Student: The target is quinol monooxygenase YgiN from Streptomycetaceae.

Target sequence: MPLTVVARFEAGPGQEDRLRTELEAMIEPSVDEPGCLAYELYVDPNRPGRMAVVEEWTCRPAFERHAAGAYRRRVADLLAGPVTVQYLTES

Starting antibody Fv, numbered sequentially along each chain: VH: QVQLQQWGAGLLKPSETLSLTCAVYGGSLGGDWWSWIRQPPGKGLEWIGEIHVDGTAFYNPSLKSRVTMSVDTSKNQFSLKVSSVTAADTAVYFCARRLLLYFHFDVWGKGTTVTVSS VL: QSVLTQPPSASGTPGQRVSISCSGSSSNIEDNFVWWYQQLPGTAPKLLIFDDDERPSGVPDRFSGSKSGTSASLAISGLRSEDEADYYCAASDLSLNAVVFGTGTKVTVL

Predicted complex (target, then binder):
Amino acid sequence: MPLTVVARFEAGPGQEDRLRTELEAMIEPSVDEPGCLAYELYVDPNRPGRMAVVEEWTCRPAFERHAAGAYRRRVADLLAGPVTVQYLTES
Amino acid sequence: QVQLQQWGAGLLKPSETLSLTCAVYGGSLGGDWWSWIRQPPGKGLEWIGEIHVDGTAFYNPSLKSRVTMSVDTSKNQFSLKVSSVTAADTAVYFCARRLLLYFHFDVWGKGTTVTVSS
Amino acid sequence: QSVLTQPPSASGTPGQRVSISCSGSSSNIEDNFVWWYQQLPGTAPKLLIFDDDERPSGVPDRFSGSKSGTSASLAISGLRSEDEADYYCAASDLSLNAVVFGTGTKVTVL
């Protein structure tokens, strides 16, 4: 039961470069996580504090483990507000 | 501070549909997961499922064929239906908030006792 | 349905340390965060531990969690009469795509 997720991030004031650095650093380890099928970071070059990760996971608990470990524990303090998550029902 | 208030019919006959509602006070439905957990008399907790404000829902595989959840954003409420009930569905039913990114249940309703007659 | 096994009961006298085990598998405890809930008689459960070993605000530090492999443990040090309750572990399960609770442990203060 694959799950497609779009996670959206807005950097707090002055945190844009730190947030991008943290999210970029996550790409390689995230692709190697059990259950990760796809993991792609997008950065708006005209609005550098706005980023999105498009993800595909084998199941929702695999995404939950990733999000709690990566997004909450590593980047939450860099954000202007909470991460937003959209689930896509493609597969 | 978020608070949950729940209600619904407490006495059912076999084959009827259980219907419960949970209202959210002090917060909005957006961002988090809204869950139902049940507890048969003298037994442990069983997760039934959860729903997001966008309508995405996940259900316990053992119950999935009989369970439907819904959200009413205009009333700031979410609901549970369990079809074709039997005595095995007799339990206290709790609504709860499951925090996005933390994924634990941090706020619970007080529970609704549902009895299915034999 | 319960895939997490706990002892049905545990007991101690005031001031003692009580430990509650939670046995699971690679699809739940090992790969996912463990939560612990306290349920006083006639009430809804209350979060005691999240992220395997973290306490929410307002939970005394005499409650502690730990995890090793496919097993987790809740410890209550300095046992008090108000700790008499049912305790449940919980985790997500990758194979079930669901949240699973432990079988529950009744703690009695003697």

All structures and outcomes here are computed predictions, not measurements.

The first trial is light-chain N32→W. What does it do?

Tutor: N32, in CDR-L1, only grazes the target's P61 and R65. With tryptophan, predicted binding is about the same, so the starting design remains the baseline. The larger ring rests against target P61, E64 and R65, and heavy-chain H52 and D54 gain hydrogen bonds to the target backbone, while light-chain S92 loses its packing on P61. Extra contact need not bring an advantage.

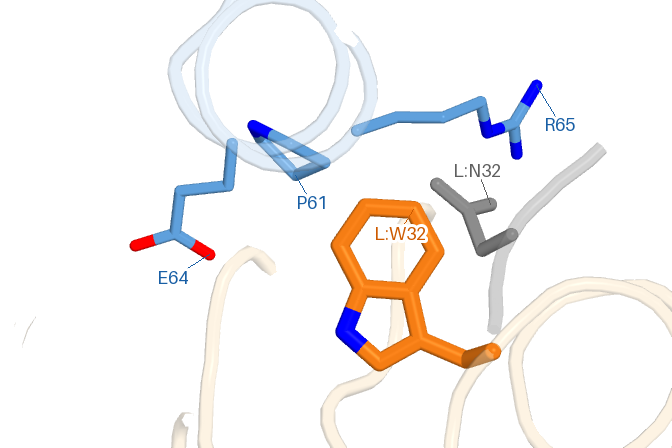
Light-chain N32→W beside target P61, E64 and R65, with the old side chain gray, the new one orange and target residues blue. The close-ups each come from a single predicted structure, whose polar contacts are dashed; the text counts only contacts that most of the models share.

Student: What about light-chain N97→Q?

Tutor: This CDR-L3 asparagine hydrogen-bonds to the backbone of target R60. The mutation is disfavored by the calculation and is dropped. Glutamine cannot be placed reliably, but it carries the same amide one carbon farther out, so the bond may depend on asparagine's shorter reach.

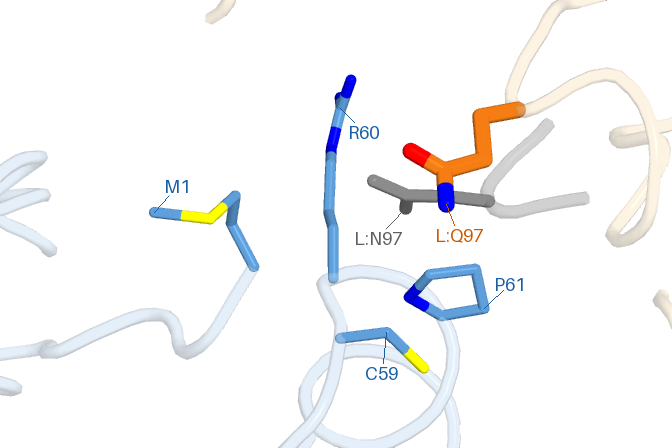
Light-chain N97→Q near target C59, R60 and P61.

Student: How does heavy-chain Y102→Q fare?

Tutor: Y102, in CDR-H3, lies against R72 on a target helix. The variant is expected to be a weaker binder, so tyrosine stays. Its modelled geometry is uncertain, but glutamine plausibly gives up an aromatic face that suits arginine without offering a negative charge in return.

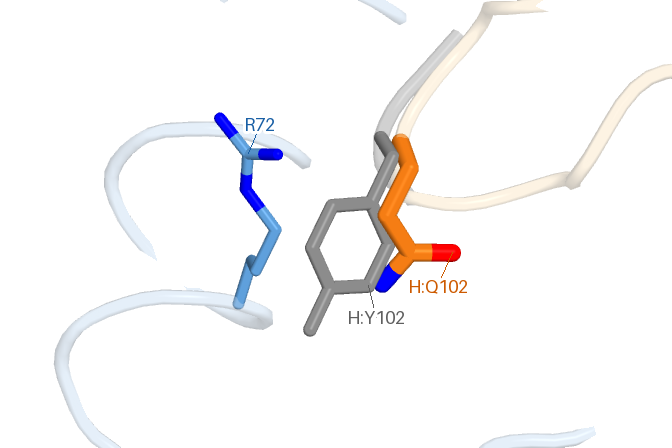
Heavy-chain Y102→Q beside target R72.

Student: And light-chain F50→Q?

Tutor: F50 is a framework residue that just brushes target R72. The calculation has no real preference, and the baseline stands. Glutamine makes equally slight contact, which suggests that neither side chain contributes much from here.

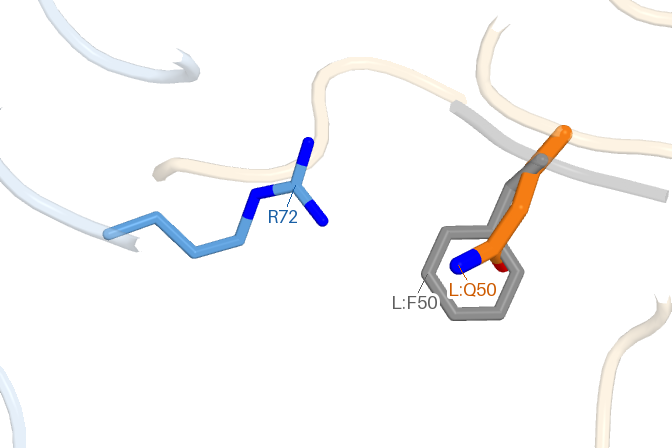
Light-chain F50→Q with target R72.

Student: What happens with light-chain N97→W?

Tutor: This again replaces the asparagine bonded to the backbone of target R60. A weaker binder is expected, and N97 is retained. There is no trustworthy placement for the tryptophan. Since both a longer amide and a bulky ring fare worse, the site probably calls for a compact hydrogen-bonding group.

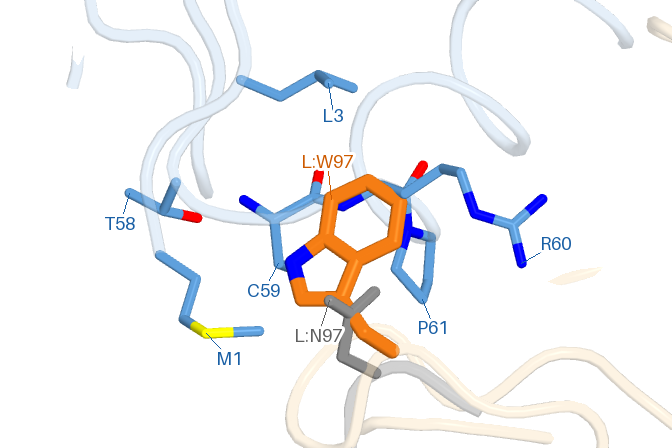
Light-chain N97→W, laid onto the baseline's pose, near target T58, C59, R60 and P61.

Student: Suppose heavy-chain F103→K and light-chain N97→F come together?

Tutor: F103, in CDR-H3, covers target E64, A67 and A68, while N97 makes its backbone bond to target R60. The pair is strongly disfavored by the calculation and is discarded. The predicted structure is too uncertain to give new contacts. Phenylalanine's side chain cannot form asparagine's hydrogen bond, and lysine replaces a nonpolar ring with a flexible charged chain, but the loss cannot be divided between them.

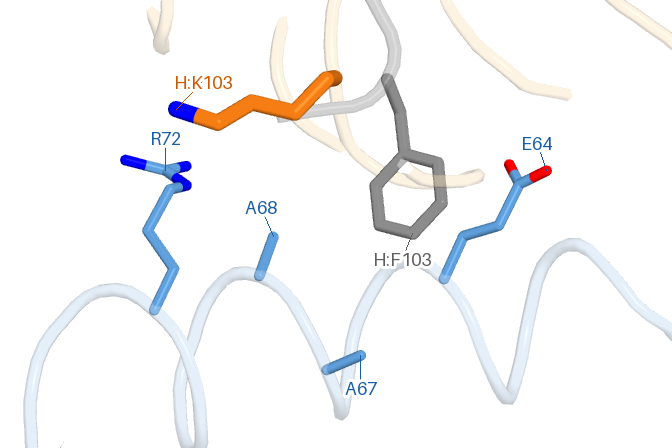
Heavy-chain F103→K, superimposed on the baseline's pose, with target E64, A67, A68 and R72.

Student: What does light-chain L94→D do?

Tutor: L94, in CDR-L3, sits against target C59, P61 and A62. This variant is expected to be a much stronger binder, and it becomes the baseline. Aspartate keeps the C59 contact and forms a salt bridge with target R65. Light-chain N32 also gains a hydrogen bond to R65, and heavy-chain D54 gains one to the backbone of target Y87. Giving the arginine a charged partner appears to be worth far more than the nonpolar contact surrendered.

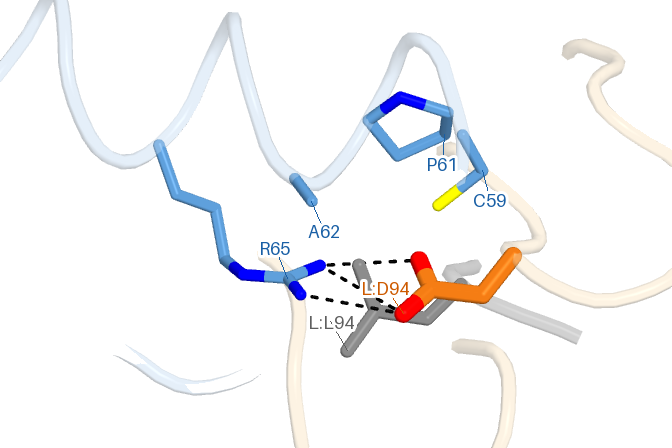
Light-chain L94→D among target C59, P61, A62 and R65.

Student: How about heavy-chain Y102→D?

Tutor: The tyrosine still leans on target R72. Expected binding hardly changes, so Y102 stays. Aspartate maintains contact with R72 and adds a salt bridge, while heavy-chain H52 and D54 lose their contacts with target Y87 and CDR-H3 packing shifts. Charge may compensate for the missing ring as neutral glutamine could not, although glutamine was judged against a different baseline.

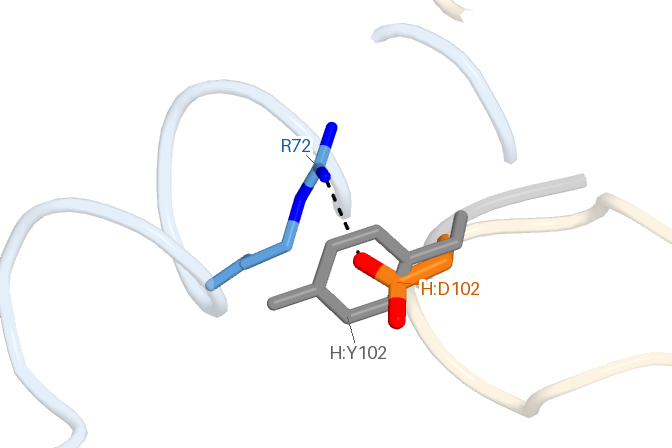
Heavy-chain Y102→D next to target R72.

Student: What comes of heavy-chain D54→E?

Tutor: D54, in CDR-H2, hydrogen-bonds to the backbone of target Y87. The mutation is neither favored nor disfavored, and is not kept. Glutamate makes the same bond, so this position seems able to accommodate an extra carbon.

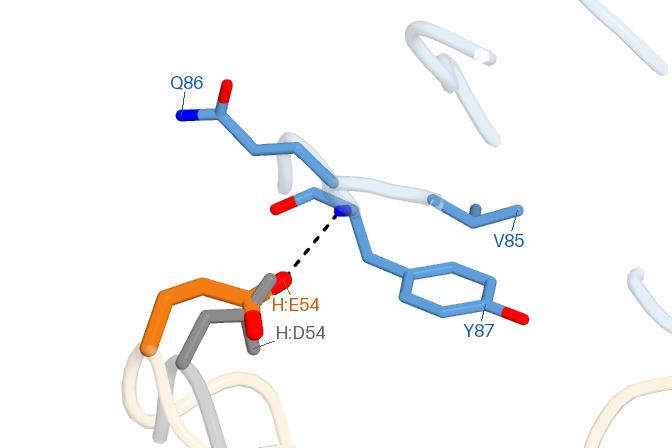
Heavy-chain D54→E alongside target V85, Q86 and Y87.

Student: And heavy-chain H52→L?

Tutor: H52, also in CDR-H2, rests on Y87 in a target strand. The calculation favors leucine, which joins the baseline. It too contacts Y87, and nearby heavy-chain L100, L101 and F103 pick up target V83, Y71 and A67, respectively. Heavy-chain D54 loses its backbone bond, and heavy-chain E50 its packing against target R60. The benefit may come from how the loops settle once histidine is replaced, more than from the Y87 contact itself.

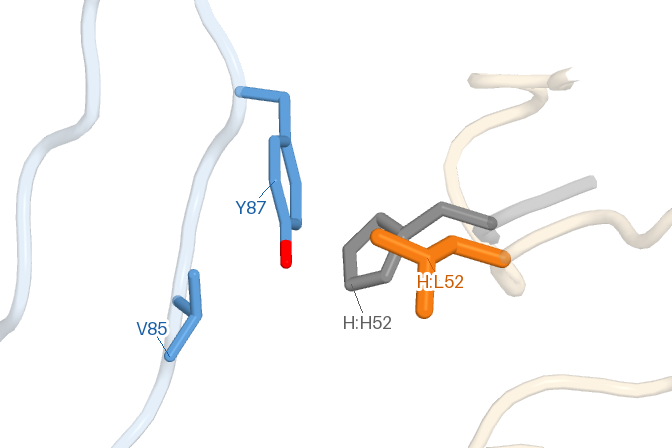
Heavy-chain H52→L by target V85 and Y87.

Student: What about heavy-chain F103→R with light-chain N32→W?

Tutor: F103 lies over target E64, A67 and A68, and N32 now hydrogen-bonds to target R65. The calculation rates the pair about level with the baseline, so neither is carried forward. Arginine still touches E64 and A68 but brings positive charge near target R72. Tryptophan spreads across target C59, P61, A62 and R65. Added packing might offset repulsion, or both changes might simply matter little.

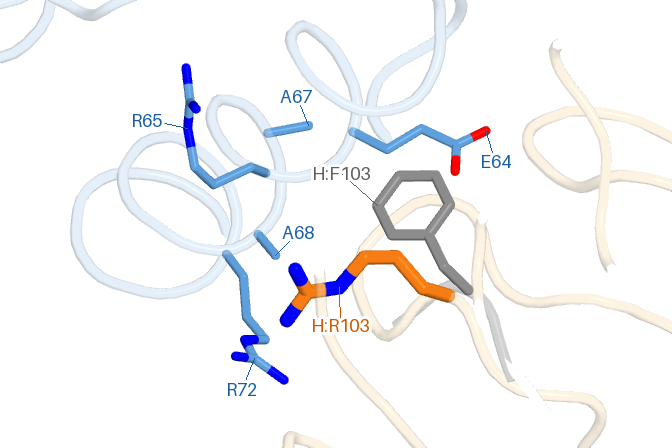
Heavy-chain F103→R with target E64, A67, A68 and R72.

Student: How do heavy-chain F58→Y and light-chain S92→N do together?

Tutor: In this baseline, F58 of CDR-H2 contacts target R60 and Y87, while S92 of CDR-L3 touches target P61 and hydrogen-bonds to E64. The combination is expected to be a weaker binder and is set aside. Tyrosine keeps R60 but loses Y87, and asparagine scarcely reaches E64. Those losses may outweigh the contacts that light-chain D94 and N97 gain, though neither mutation can be blamed individually.

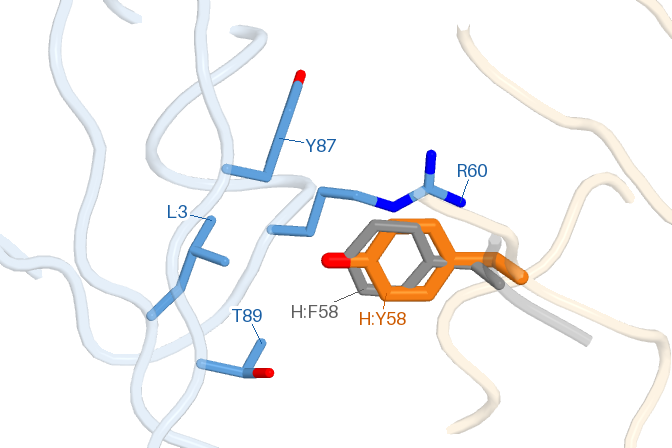
Heavy-chain F58→Y amid target L3, R60, Y87 and T89.

Student: What follows from heavy-chain G31→N plus heavy-chain L100→F?

Tutor: G31, in CDR-H1, has no consistent target contact, and L100, in CDR-H3, touches target V83. Together they are favored by the calculation, and both enter the baseline. Asparagine hydrogen-bonds to the backbone of V83, and phenylalanine settles against target V85, although light-chain S92 loses its bond to target E64. A strand offers both polar backbone groups and nonpolar side chains, and this pair plausibly uses each. The trial does not separate their contributions.

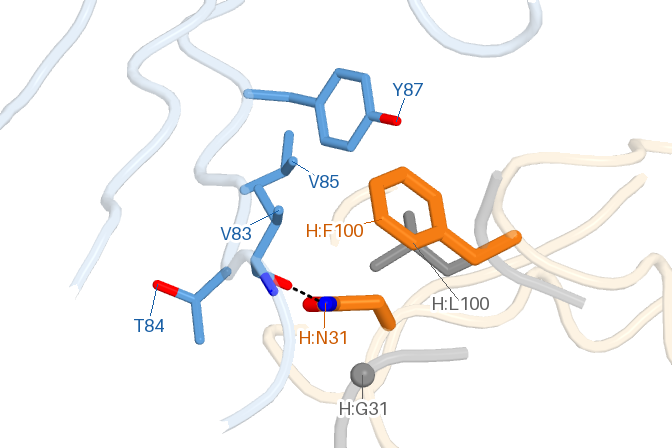
Heavy-chain G31→N and L100→F along target V83, T84, V85 and Y87.

Student: What is the effect of heavy-chain W33→Q?

Tutor: W33, in CDR-H1, presses against target R60 and Y87. The variant is expected to bind about as well, and tryptophan remains. Glutamine hydrogen-bonds to R60, heavy-chain F58 picks up target L3 and Y87, and light-chain S92 regains its bond to target E64. These adjustments may make up for the absent ring.

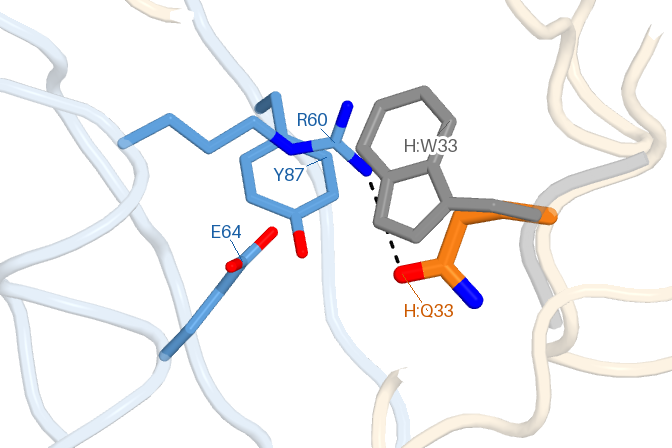
Heavy-chain W33→Q near target R60, E64 and Y87.

Student: And heavy-chain L52→N?

Tutor: The leucine lies against target Y87. Neither version is clearly favored, so L52 stays. Asparagine makes only glancing contact with Y87, while the bond between light-chain S92 and target E64 returns. This argues against explaining leucine's advantage over histidine by hydrophobicity alone.

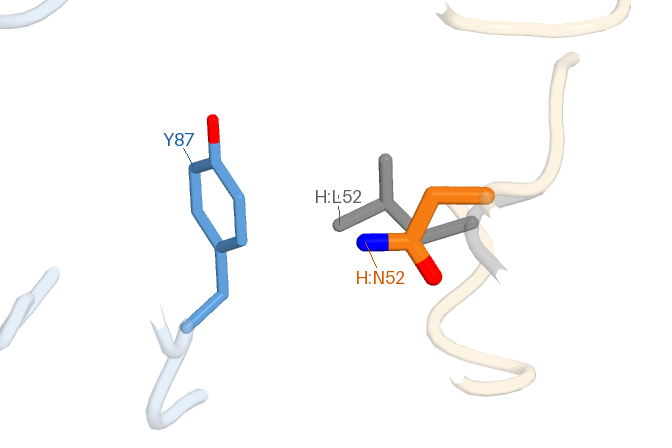
Heavy-chain L52→N beside target Y87.

Student: How does heavy-chain W33→L compare?

Tutor: It removes the ring spanning target R60 and Y87. Predicted binding is essentially unchanged, as is the baseline. Leucine hardly reaches R60, but heavy-chain F58 takes up Y87 and light-chain S92 again bonds to target E64. As with glutamine, other residues seem able to cover for a smaller side chain.

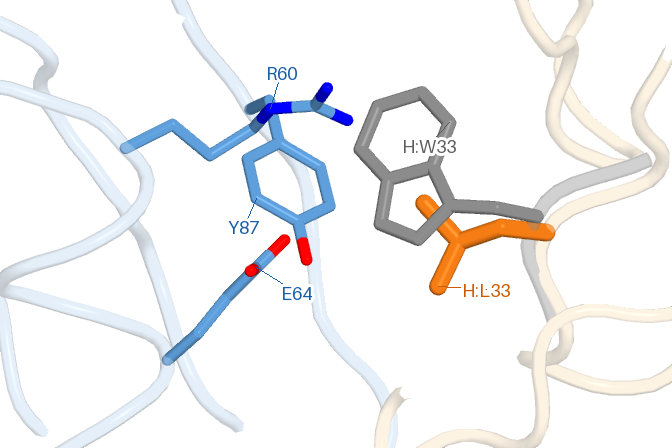
Heavy-chain W33→L with target R60, E64 and Y87.

Student: What about heavy-chain L52→F?

Tutor: Leucine's contact is with target Y87. The calculation finds little to choose between the two, and leucine is retained. Phenylalanine touches target V85 as well as Y87, heavy-chain N31 adds a bond to the V85 backbone, and light-chain S92 bonds to target E64. The contacts do not explain why no gain follows.

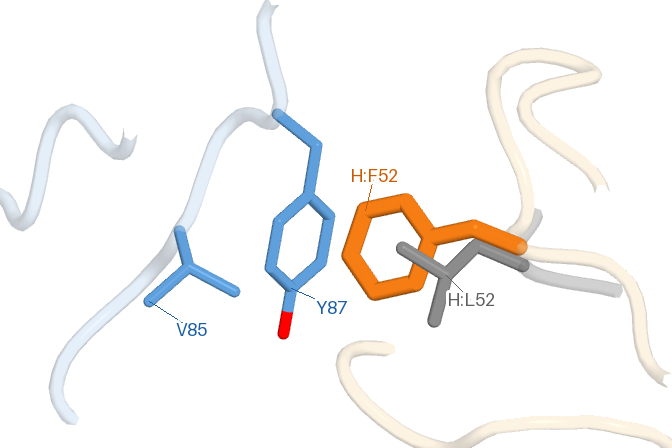
Heavy-chain L52→F next to target V85 and Y87.

Student: What does heavy-chain N31→M do?

Tutor: N31 hydrogen-bonds to the backbone of target V83. The variant is expected to be neither a stronger nor a weaker binder, so asparagine stays. Methionine rests on target V85 instead, apparently trading a polar contact for a nonpolar one of similar value.

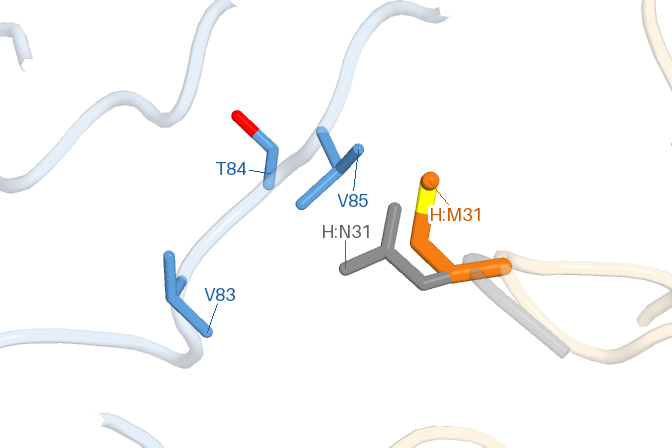
Heavy-chain N31→M by target V83, T84 and V85.

Student: Which design is best overall?

Tutor: It is the baseline carrying light-chain L94→D and heavy-chain H52→L, G31→N and L100→F. It is expected to be a much stronger binder than the start, and its interface is predicted with confidence.

Its sequence: VH: QVQLQQWGAGLLKPSETLSLTCAVYGGSLGNDWWSWIRQPPGKGLEWIGEILVDGTAFYNPSLKSRVTMSVDTSKNQFSLKVSSVTAADTAVYFCARRLFLYFHFDVWGKGTTVTVSS VL: QSVLTQPPSASGTPGQRVSISCSGSSSNIEDNFVWWYQQLPGTAPKLLIFDDDERPSGVPDRFSGSKSGTSASLAISGLRSEDEADYYCAASDDSLNAVVFGTGTKVTVL

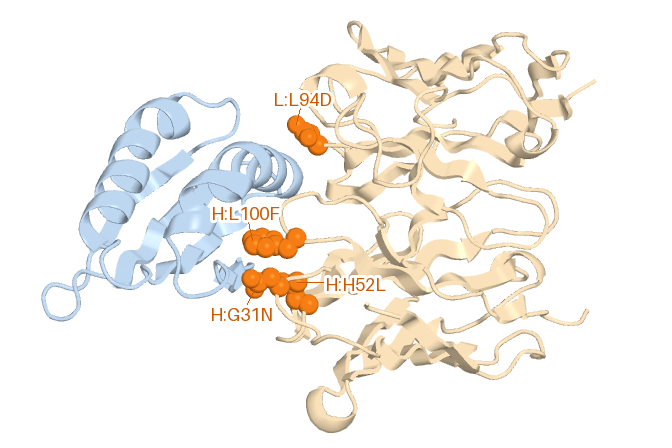
The whole final complex, with the target pale blue, the binder pale orange and side chains that differ from the start as orange spheres.

Student: So what does this target want from a binder?

Tutor: The predictions favor charged partners for its helical residues. Light-chain D94 pairs with target R65 and gives the largest predicted gain. Heavy-chain E50 pairs with target R60, light-chain D51 with target R72, and heavy-chain R98 with target E64, though no trial varies those positions.

They also favor a compact asparagine at light-chain 97 for the backbone of target R60, and tyrosine or aspartate at heavy-chain 102 against target R72. Heavy-chain L101 and F103 supply nonpolar cover around target A67. Along the target strand from V83 to Y87, heavy-chain N31 and F100 are favored as a pair, with methionine an equal option at 31. At heavy-chain 52, leucine is favored over histidine, and asparagine or phenylalanine does about as well as leucine. Heavy-chain 33 tolerates side chains smaller than tryptophan.

The predictions argue against longer or bulkier residues at light-chain 97 and against glutamine at heavy-chain 102. They also disfavor heavy-chain F58→Y combined with light-chain S92→N, and especially heavy-chain F103→K combined with light-chain N97→F. Simply enlarging a contact, as tryptophan does at light-chain 32 and phenylalanine at heavy-chain 52, brings no predicted benefit.